The starting design was a 121-residue nanobody directed against a DUF7660 domain-containing protein.

Target sequence: MQKTLFEIVNEVQDEATFIAFLSALSIDRQAHGDEWQQDSIDSFLEAAVDWGRESVEGLTHYEKPDNPWKRCAQIMYMGKIYE

Starting design: EVQLVESGGGVVQPGGSLRLSCAASGFSISDNHSYWYRQAAGIERELIARIRILGTTEYVDSVKGRFTISRDNSENTMYLQMNSLRAEDTGLYYCAARAFSWELGRLKKYWGQGTLVTVSS

Structure prediction before any mutation:
Amino acid sequence: MQKTLFEIVNEVQDEATFIAFLSALSIDRQAHGDEWQQDSIDSFLEAAVDWGRESVEGLTHYEKPDNPWKRCAQIMYMGKIYE
Amino acid sequence: EVQLVESGGGVVQPGGSLRLSCAASGFSISDNHSYWYRQAAGIERELIARIRILGTTEYVDSVKGRFTISRDNSENTMYLQMNSLRAEDTGLYYCAARAFSWELGRLKKYWGQGTLVTVSS
């Protein structure tokens, strides 16, 4: 009964759950690296920055959370999948 | 159902112009990056232009200054204006988009069927 990375990012609400998300993200890179859109730390960070800037005001189908731990976790999650 | 449909391809002389269209349905192009790719015979599909969520555009060097990506969010359609066409621009042109749902946790990259551009001397 393992939570998916997406479920873990959605559960982030404080420092402890953010650190748990970082741990899960690291494990996901090792186990599912072929699913990541970026193959370097540089490109991962660039993707996270790009999506973060572009979603500062929210998007049509994305409501930006008030919780900064969750928002940061979402930005990092998008480093995996955003181009 | 998400769908991308290209149109506007054809045969044109070197130095000519074409405007490609990509009509999107099933998602909003304003929430996602949109892309144009091209594929010449025997070569891998090449990203040539991107328009970001906030409207910033990026191009590979070989088309920079000649091609312009744009979109009309009210028509949910993106475009590629191709000017000063060269023989090496001949190929199958695809639009693409990535759609991610924060509600469903699904990520998919969608491709159109392609529209053929032939630049013949």

Residues are numbered sequentially along each chain, not by an antibody scheme. All structures and effects were computed, and none was confirmed experimentally.

Binder CDR3 lay against a largely hydrophobic, helical surface, with F100, W102 and L107 together covering target F6, W51, Y62, Q74, Y77, M78 and I81. CDR1 met the target's L59–H61 loop and terminal Y82 and E83. In CDR2, R52 formed salt bridges with target D50 and E54, while I53 and L54 rested against that same glutamate.

## Variant 1: W102Y

Carrying W102Y, the binder was predicted to be severely impaired in binding relative to the starting design. The CDR3 tryptophan had contacted target F6, W51, Y62, Q74, Y77 and M78, whereas the variant could not be placed reliably. Tyrosine, although aromatic, was probably too small for this site. The starting sequence remained the working design.

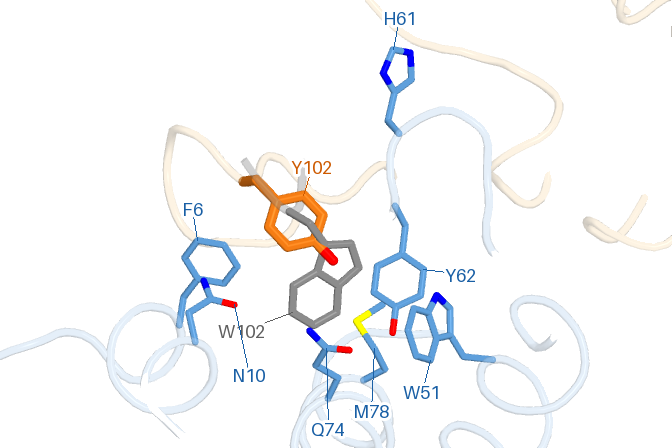
W102Y, with the old side chain in gray, the new in orange and target residues, including F6, W51, Y62 and M78, in blue. Here and below, any dashes link polar atoms that lie close in one sampled model; the text goes by what most predictions agree on, which may be fewer bonds.

## Variant 2: L107F

Carrying L107F, the binder was predicted to bind better than the working design. In CDR3, leucine had touched only target I81, while phenylalanine also reached M78 and Y82, suggesting fuller coverage of the hydrophobic surface. Elsewhere, hydrogen bonds formed from binder W102 and G105 to target H61 and Y77, respectively, and some other contacts lapsed. L107F was retained.

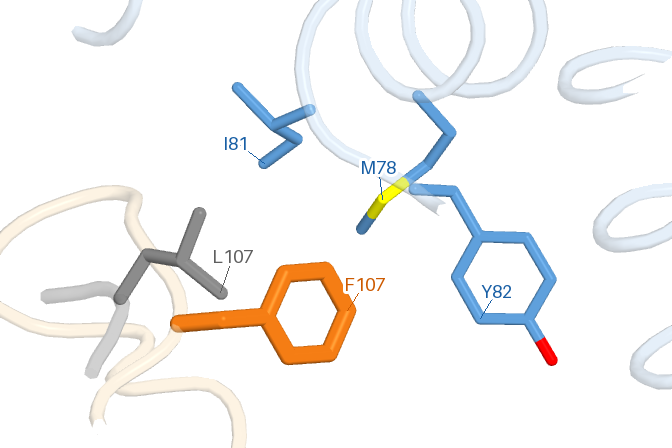
L107F beside target M78, I81 and Y82.

## Variant 3: I53M and G105E

For the I53M/G105E variant, predicted binding deteriorated sharply. Binder I53 had rested against target E54, L59 and Y82, and the backbone of binder G105 had bonded to target Y77. No dependable pose emerged. Methionine may have fitted poorly, or losing glycine may have strained CDR3, but the effects could not be separated. Neither substitution was kept.

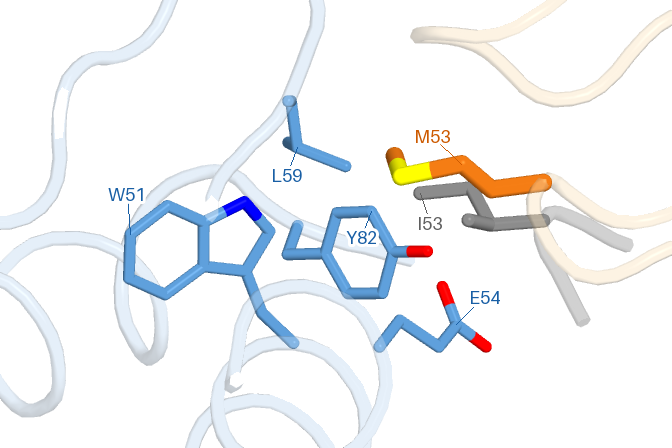
I53M among target W51, E54, L59 and Y82.

## Variant 4: W102V

The binder was altered by W102V, which greatly loosened its predicted grip. Tryptophan had lain against target F6, W51 and Y62 and hydrogen-bonded to the H61 backbone. The variant had no convincing placement and was dropped. Hydrophobicity without the bulk of the indole ring appeared insufficient.

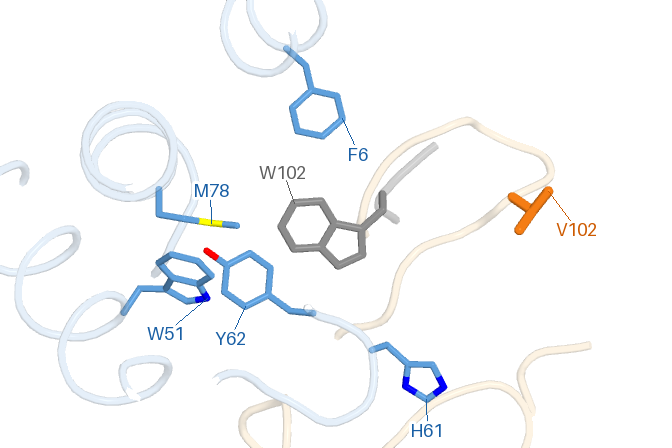
W102V overlaid on the earlier pose, with target F6, W51, H61, Y62 and M78.

## Variant 5: E103T

With E103T, predicted binding was essentially unchanged relative to the working design. The CDR3 glutamate had no persistent partner, and threonine only grazed target F6, although binder W102 gained contact with target M78. The position seemed peripheral, and E103 was kept.

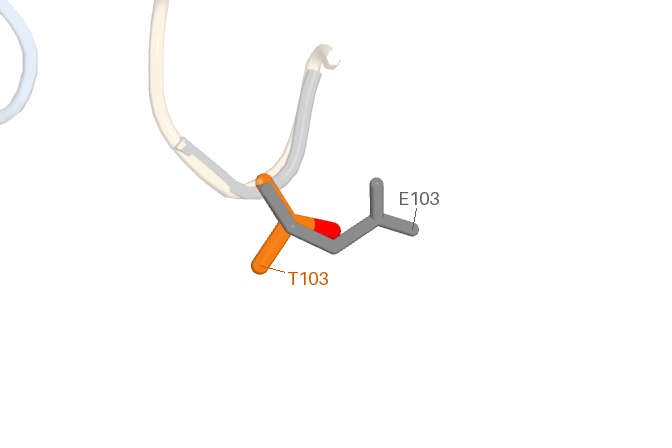
E103T, with no target residue near enough to be drawn.

## Variant 6: R52H

Carrying R52H, the binder was expected to bind far worse than the working design. The CDR2 arginine had paired with target D50 and E54, and with histidine the pose became uncertain. Short, rigid and mostly uncharged, histidine probably could not engage these carboxylates. R52 was kept.

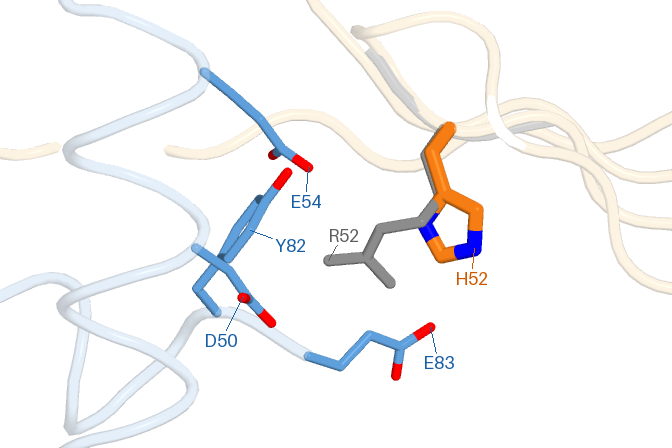
R52H overlaid on the earlier pose, with target D50, E54, Y82 and E83.

## Variant 7: L54D

For the L54D variant, modelled binding deteriorated. Binder L54 in CDR2 had leaned on target E54, and aspartate instead put a negative charge beside it. Repulsion and lost packing plausibly explained the decline, and the variant was discarded.

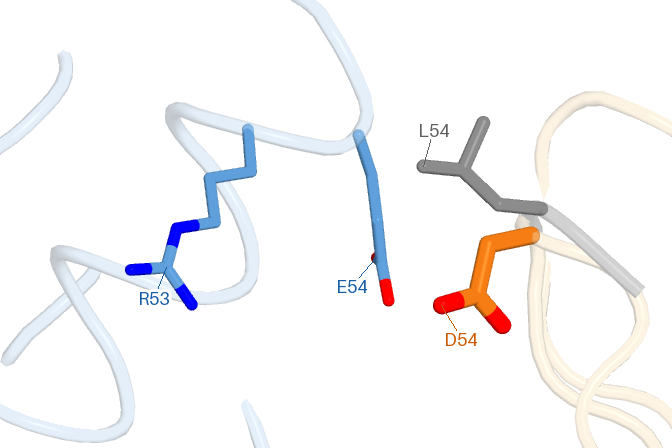
Binder L54D beside target R53 and E54.

## Variant 8: I53N

The binder was altered by I53N, and its predicted hold weakened. Asparagine preserved the contact with target E54 but lost those with L59 and Y82, whose nonpolar surfaces presumably suited isoleucine better than an amide. I53 was kept.

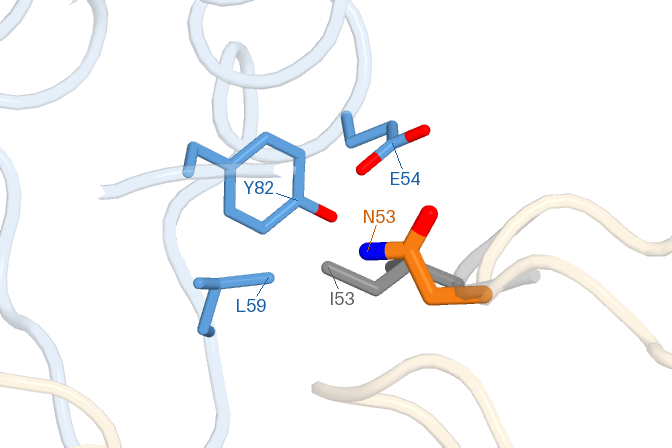
I53N with target E54, L59 and Y82.

## Variant 9: L54Y

Carrying L54Y, the binder was greatly impaired in computed binding relative to the working design. Leucine had contacted target E54, but the variant yielded no trustworthy pose to compare. The larger ring may have been hard to accommodate against the target helix. It was not carried forward.

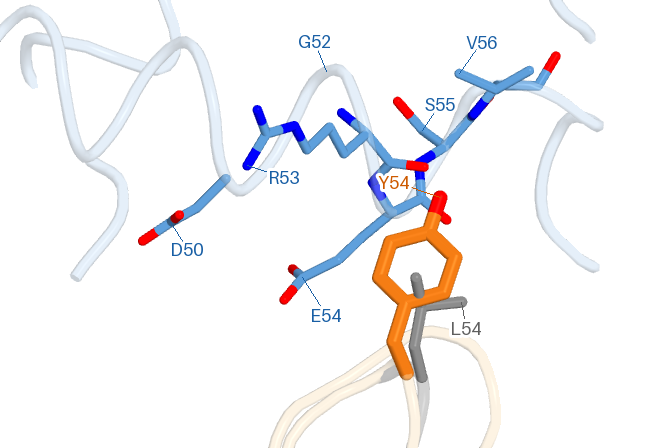
Binder L54Y overlaid on the earlier pose, near target D50, R53, E54 and their neighbours.

## Variant 10: N32Y and K109D

Carrying N32Y and K109D, the binder was predicted to bind far better than the working design. In CDR1, N32 had lacked a steady partner, whereas tyrosine lay against target H61 and hydrogen-bonded to it. CDR3 position 109 made no lasting contact before or after. Binder R50 also gained a salt bridge to target E83, while some CDR1 contacts with target T60 and H61 disappeared. The tyrosine offered the more direct explanation, but neither substitution was tested alone. Both were retained.

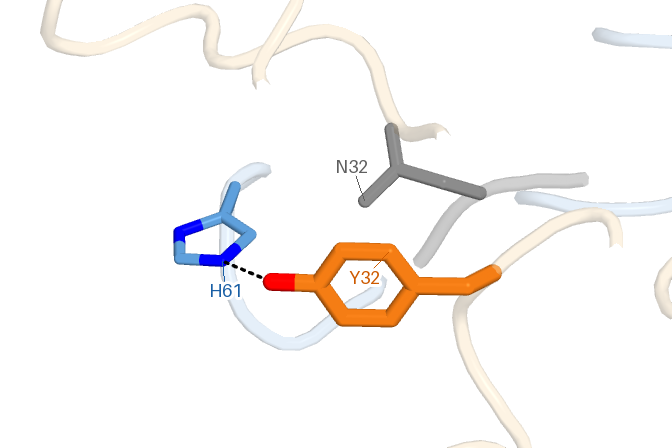
N32Y beside target H61.

## Variant 11: K108L

For the K108L variant, predicted binding improved. Both side chains at this CDR3 position rested on target H61, so the contacts did not explain the gain. Leucine may have covered the ring without the cost of partly burying a charge. K108L joined the working design.

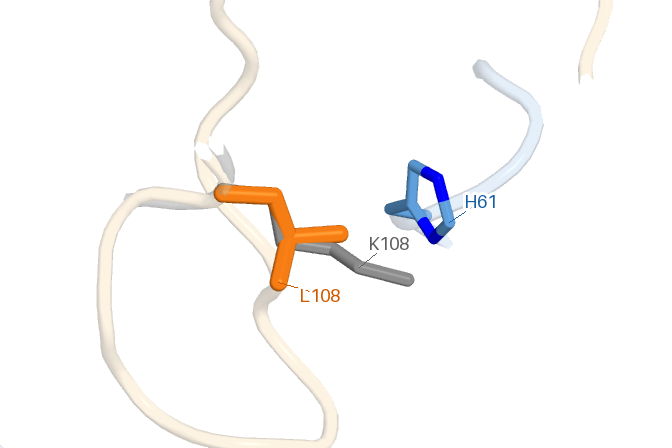
K108L beside target H61.

## Variant 12: R52Q

The binder was altered by R52Q, and its modelled grip stayed about as it was. Arginine's salt bridge to target D50 and hydrogen bond to the E83 backbone gave way to a hydrogen bond with D50. In this background, a flexible, neutral donor apparently sufficed. The working design kept R52.

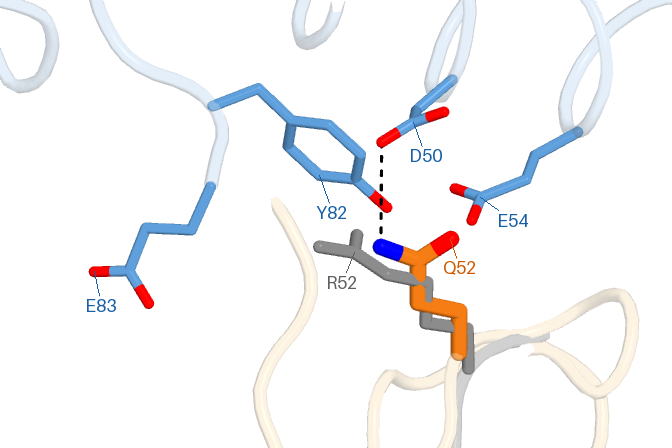
R52Q with target D50, E54, Y82 and E83.

## Variant 13: I53R and A99N

With I53R and A99N, predicted binding was severely impaired relative to the working design. Arginine maintained contact with target E54 and L59 and added a salt bridge to E54. In CDR3, A99 had brushed target H61, while asparagine bonded to the T60 backbone. However, binder D31 and Y32 lost contacts with the target's L59–H61 loop, which may have outweighed the new bonds. Neither substitution could be blamed individually, and both were dropped.

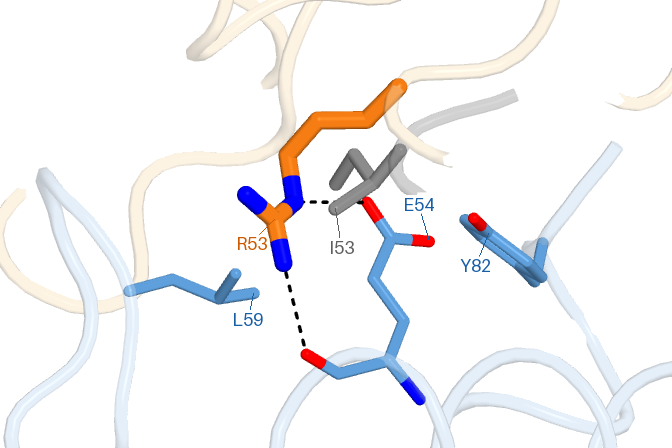
I53R with target E54, L59 and Y82.

## Variant 14: R52N and L54K

Carrying R52N and L54K, the binder was expected to bind much more weakly than the working design. Asparagine lost arginine's links to target D50 and E83, perhaps because it is shorter even than glutamine. Lysine still touched target E54, without forming a salt bridge, and lost leucine's contact with target R53. Binder D31 and R50 also lost contacts. The two effects were not separated, and the pair was discarded.

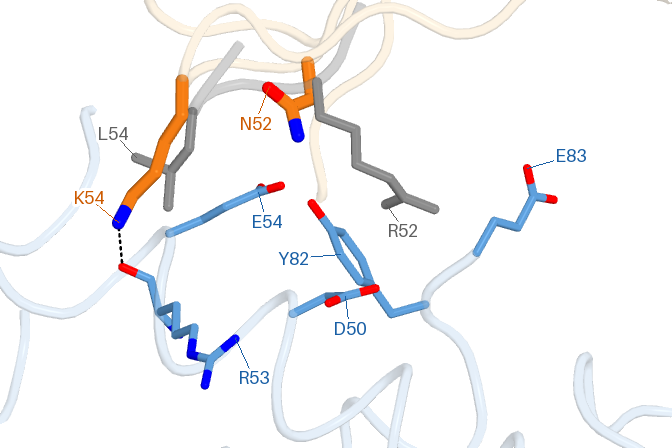
R52N and L54K with target D50, R53, E54, Y82 and E83.

## Variant 15: W102E

For the W102E variant, computed binding deteriorated greatly. Glutamate kept the contacts with target F6 and Y62 and the backbone bond to H61, and added a hydrogen bond to N10. It lost target V9, W51, Q74, Y77 and M78, suggesting that a polar bond could not replace broad hydrophobic burial. W102 was kept.

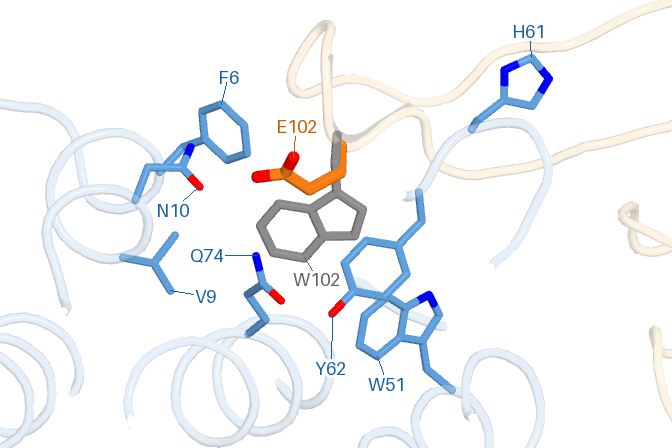
W102E among target F6, V9, N10, W51, H61, Y62 and Q74.

## Variant 16: I53Y

The binder was altered by I53Y, which loosened its predicted grip. Tyrosine stayed against target L59 but left E54, and binder D31 and H33 lost hydrogen bonds to target T60 and E54, respectively. Despite new contacts elsewhere with target Y82 and E83, the bulky ring may have unsettled CDR1. It was not retained.

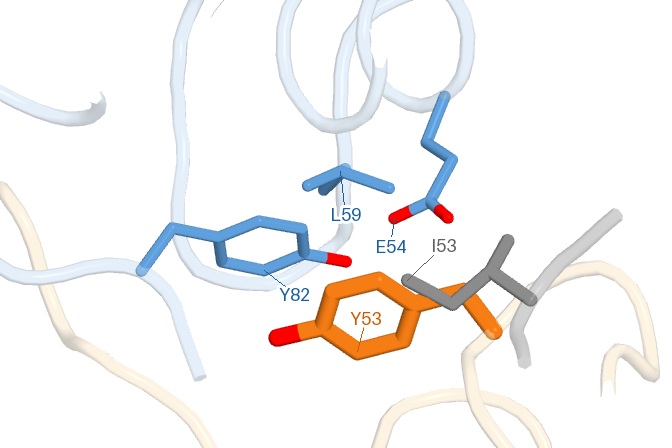
I53Y with target E54, L59 and Y82.

## Final design and interface preferences

The highest-ranked design carried N32Y, L107F, K108L and K109D. Its interface was modelled with confidence, and it was predicted to bind far better than the starting design.

Final design: EVQLVESGGGVVQPGGSLRLSCAASGFSISDYHSYWYRQAAGIERELIARIRILGTTEYVDSVKGRFTISRDNSENTMYLQMNSLRAEDTGLYYCAARAFSWELGRFLDYWGQGTLVTVSS

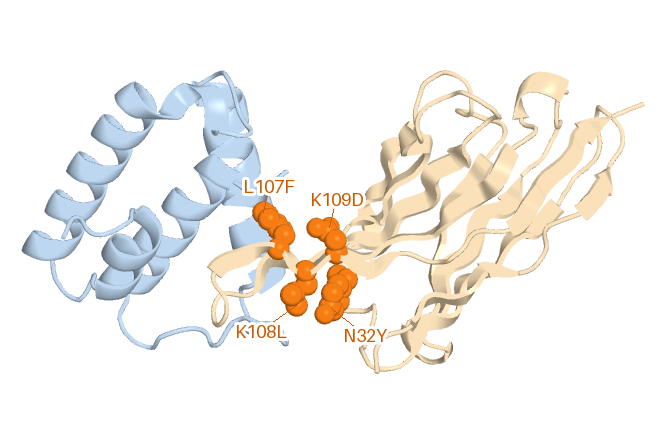
The final complex, with the target in pale blue, the binder in pale orange and side chains differing from the start as orange spheres.

The predictions favored large aromatic side chains against the target's hydrophobic surface: tryptophan at binder position 102 and phenylalanine at 107, alongside F100, which was never varied. Around target H61, they favored leucine at 108 and tyrosine at 32, the latter assessed only together with K109D. In CDR2, they favored a long hydrogen-bond donor at 52, either arginine or glutamine, to reach target D50, and medium-sized aliphatic residues at 53 and 54, even beside acidic target E54.

They disfavored smaller replacements for binder W102, histidine at 52, asparagine or tyrosine at 53, and aspartate or tyrosine at 54. New polar bonds did not rescue predicted binding where hydrophobic packing or CDR1's hold on the target's L59–H61 loop was diminished.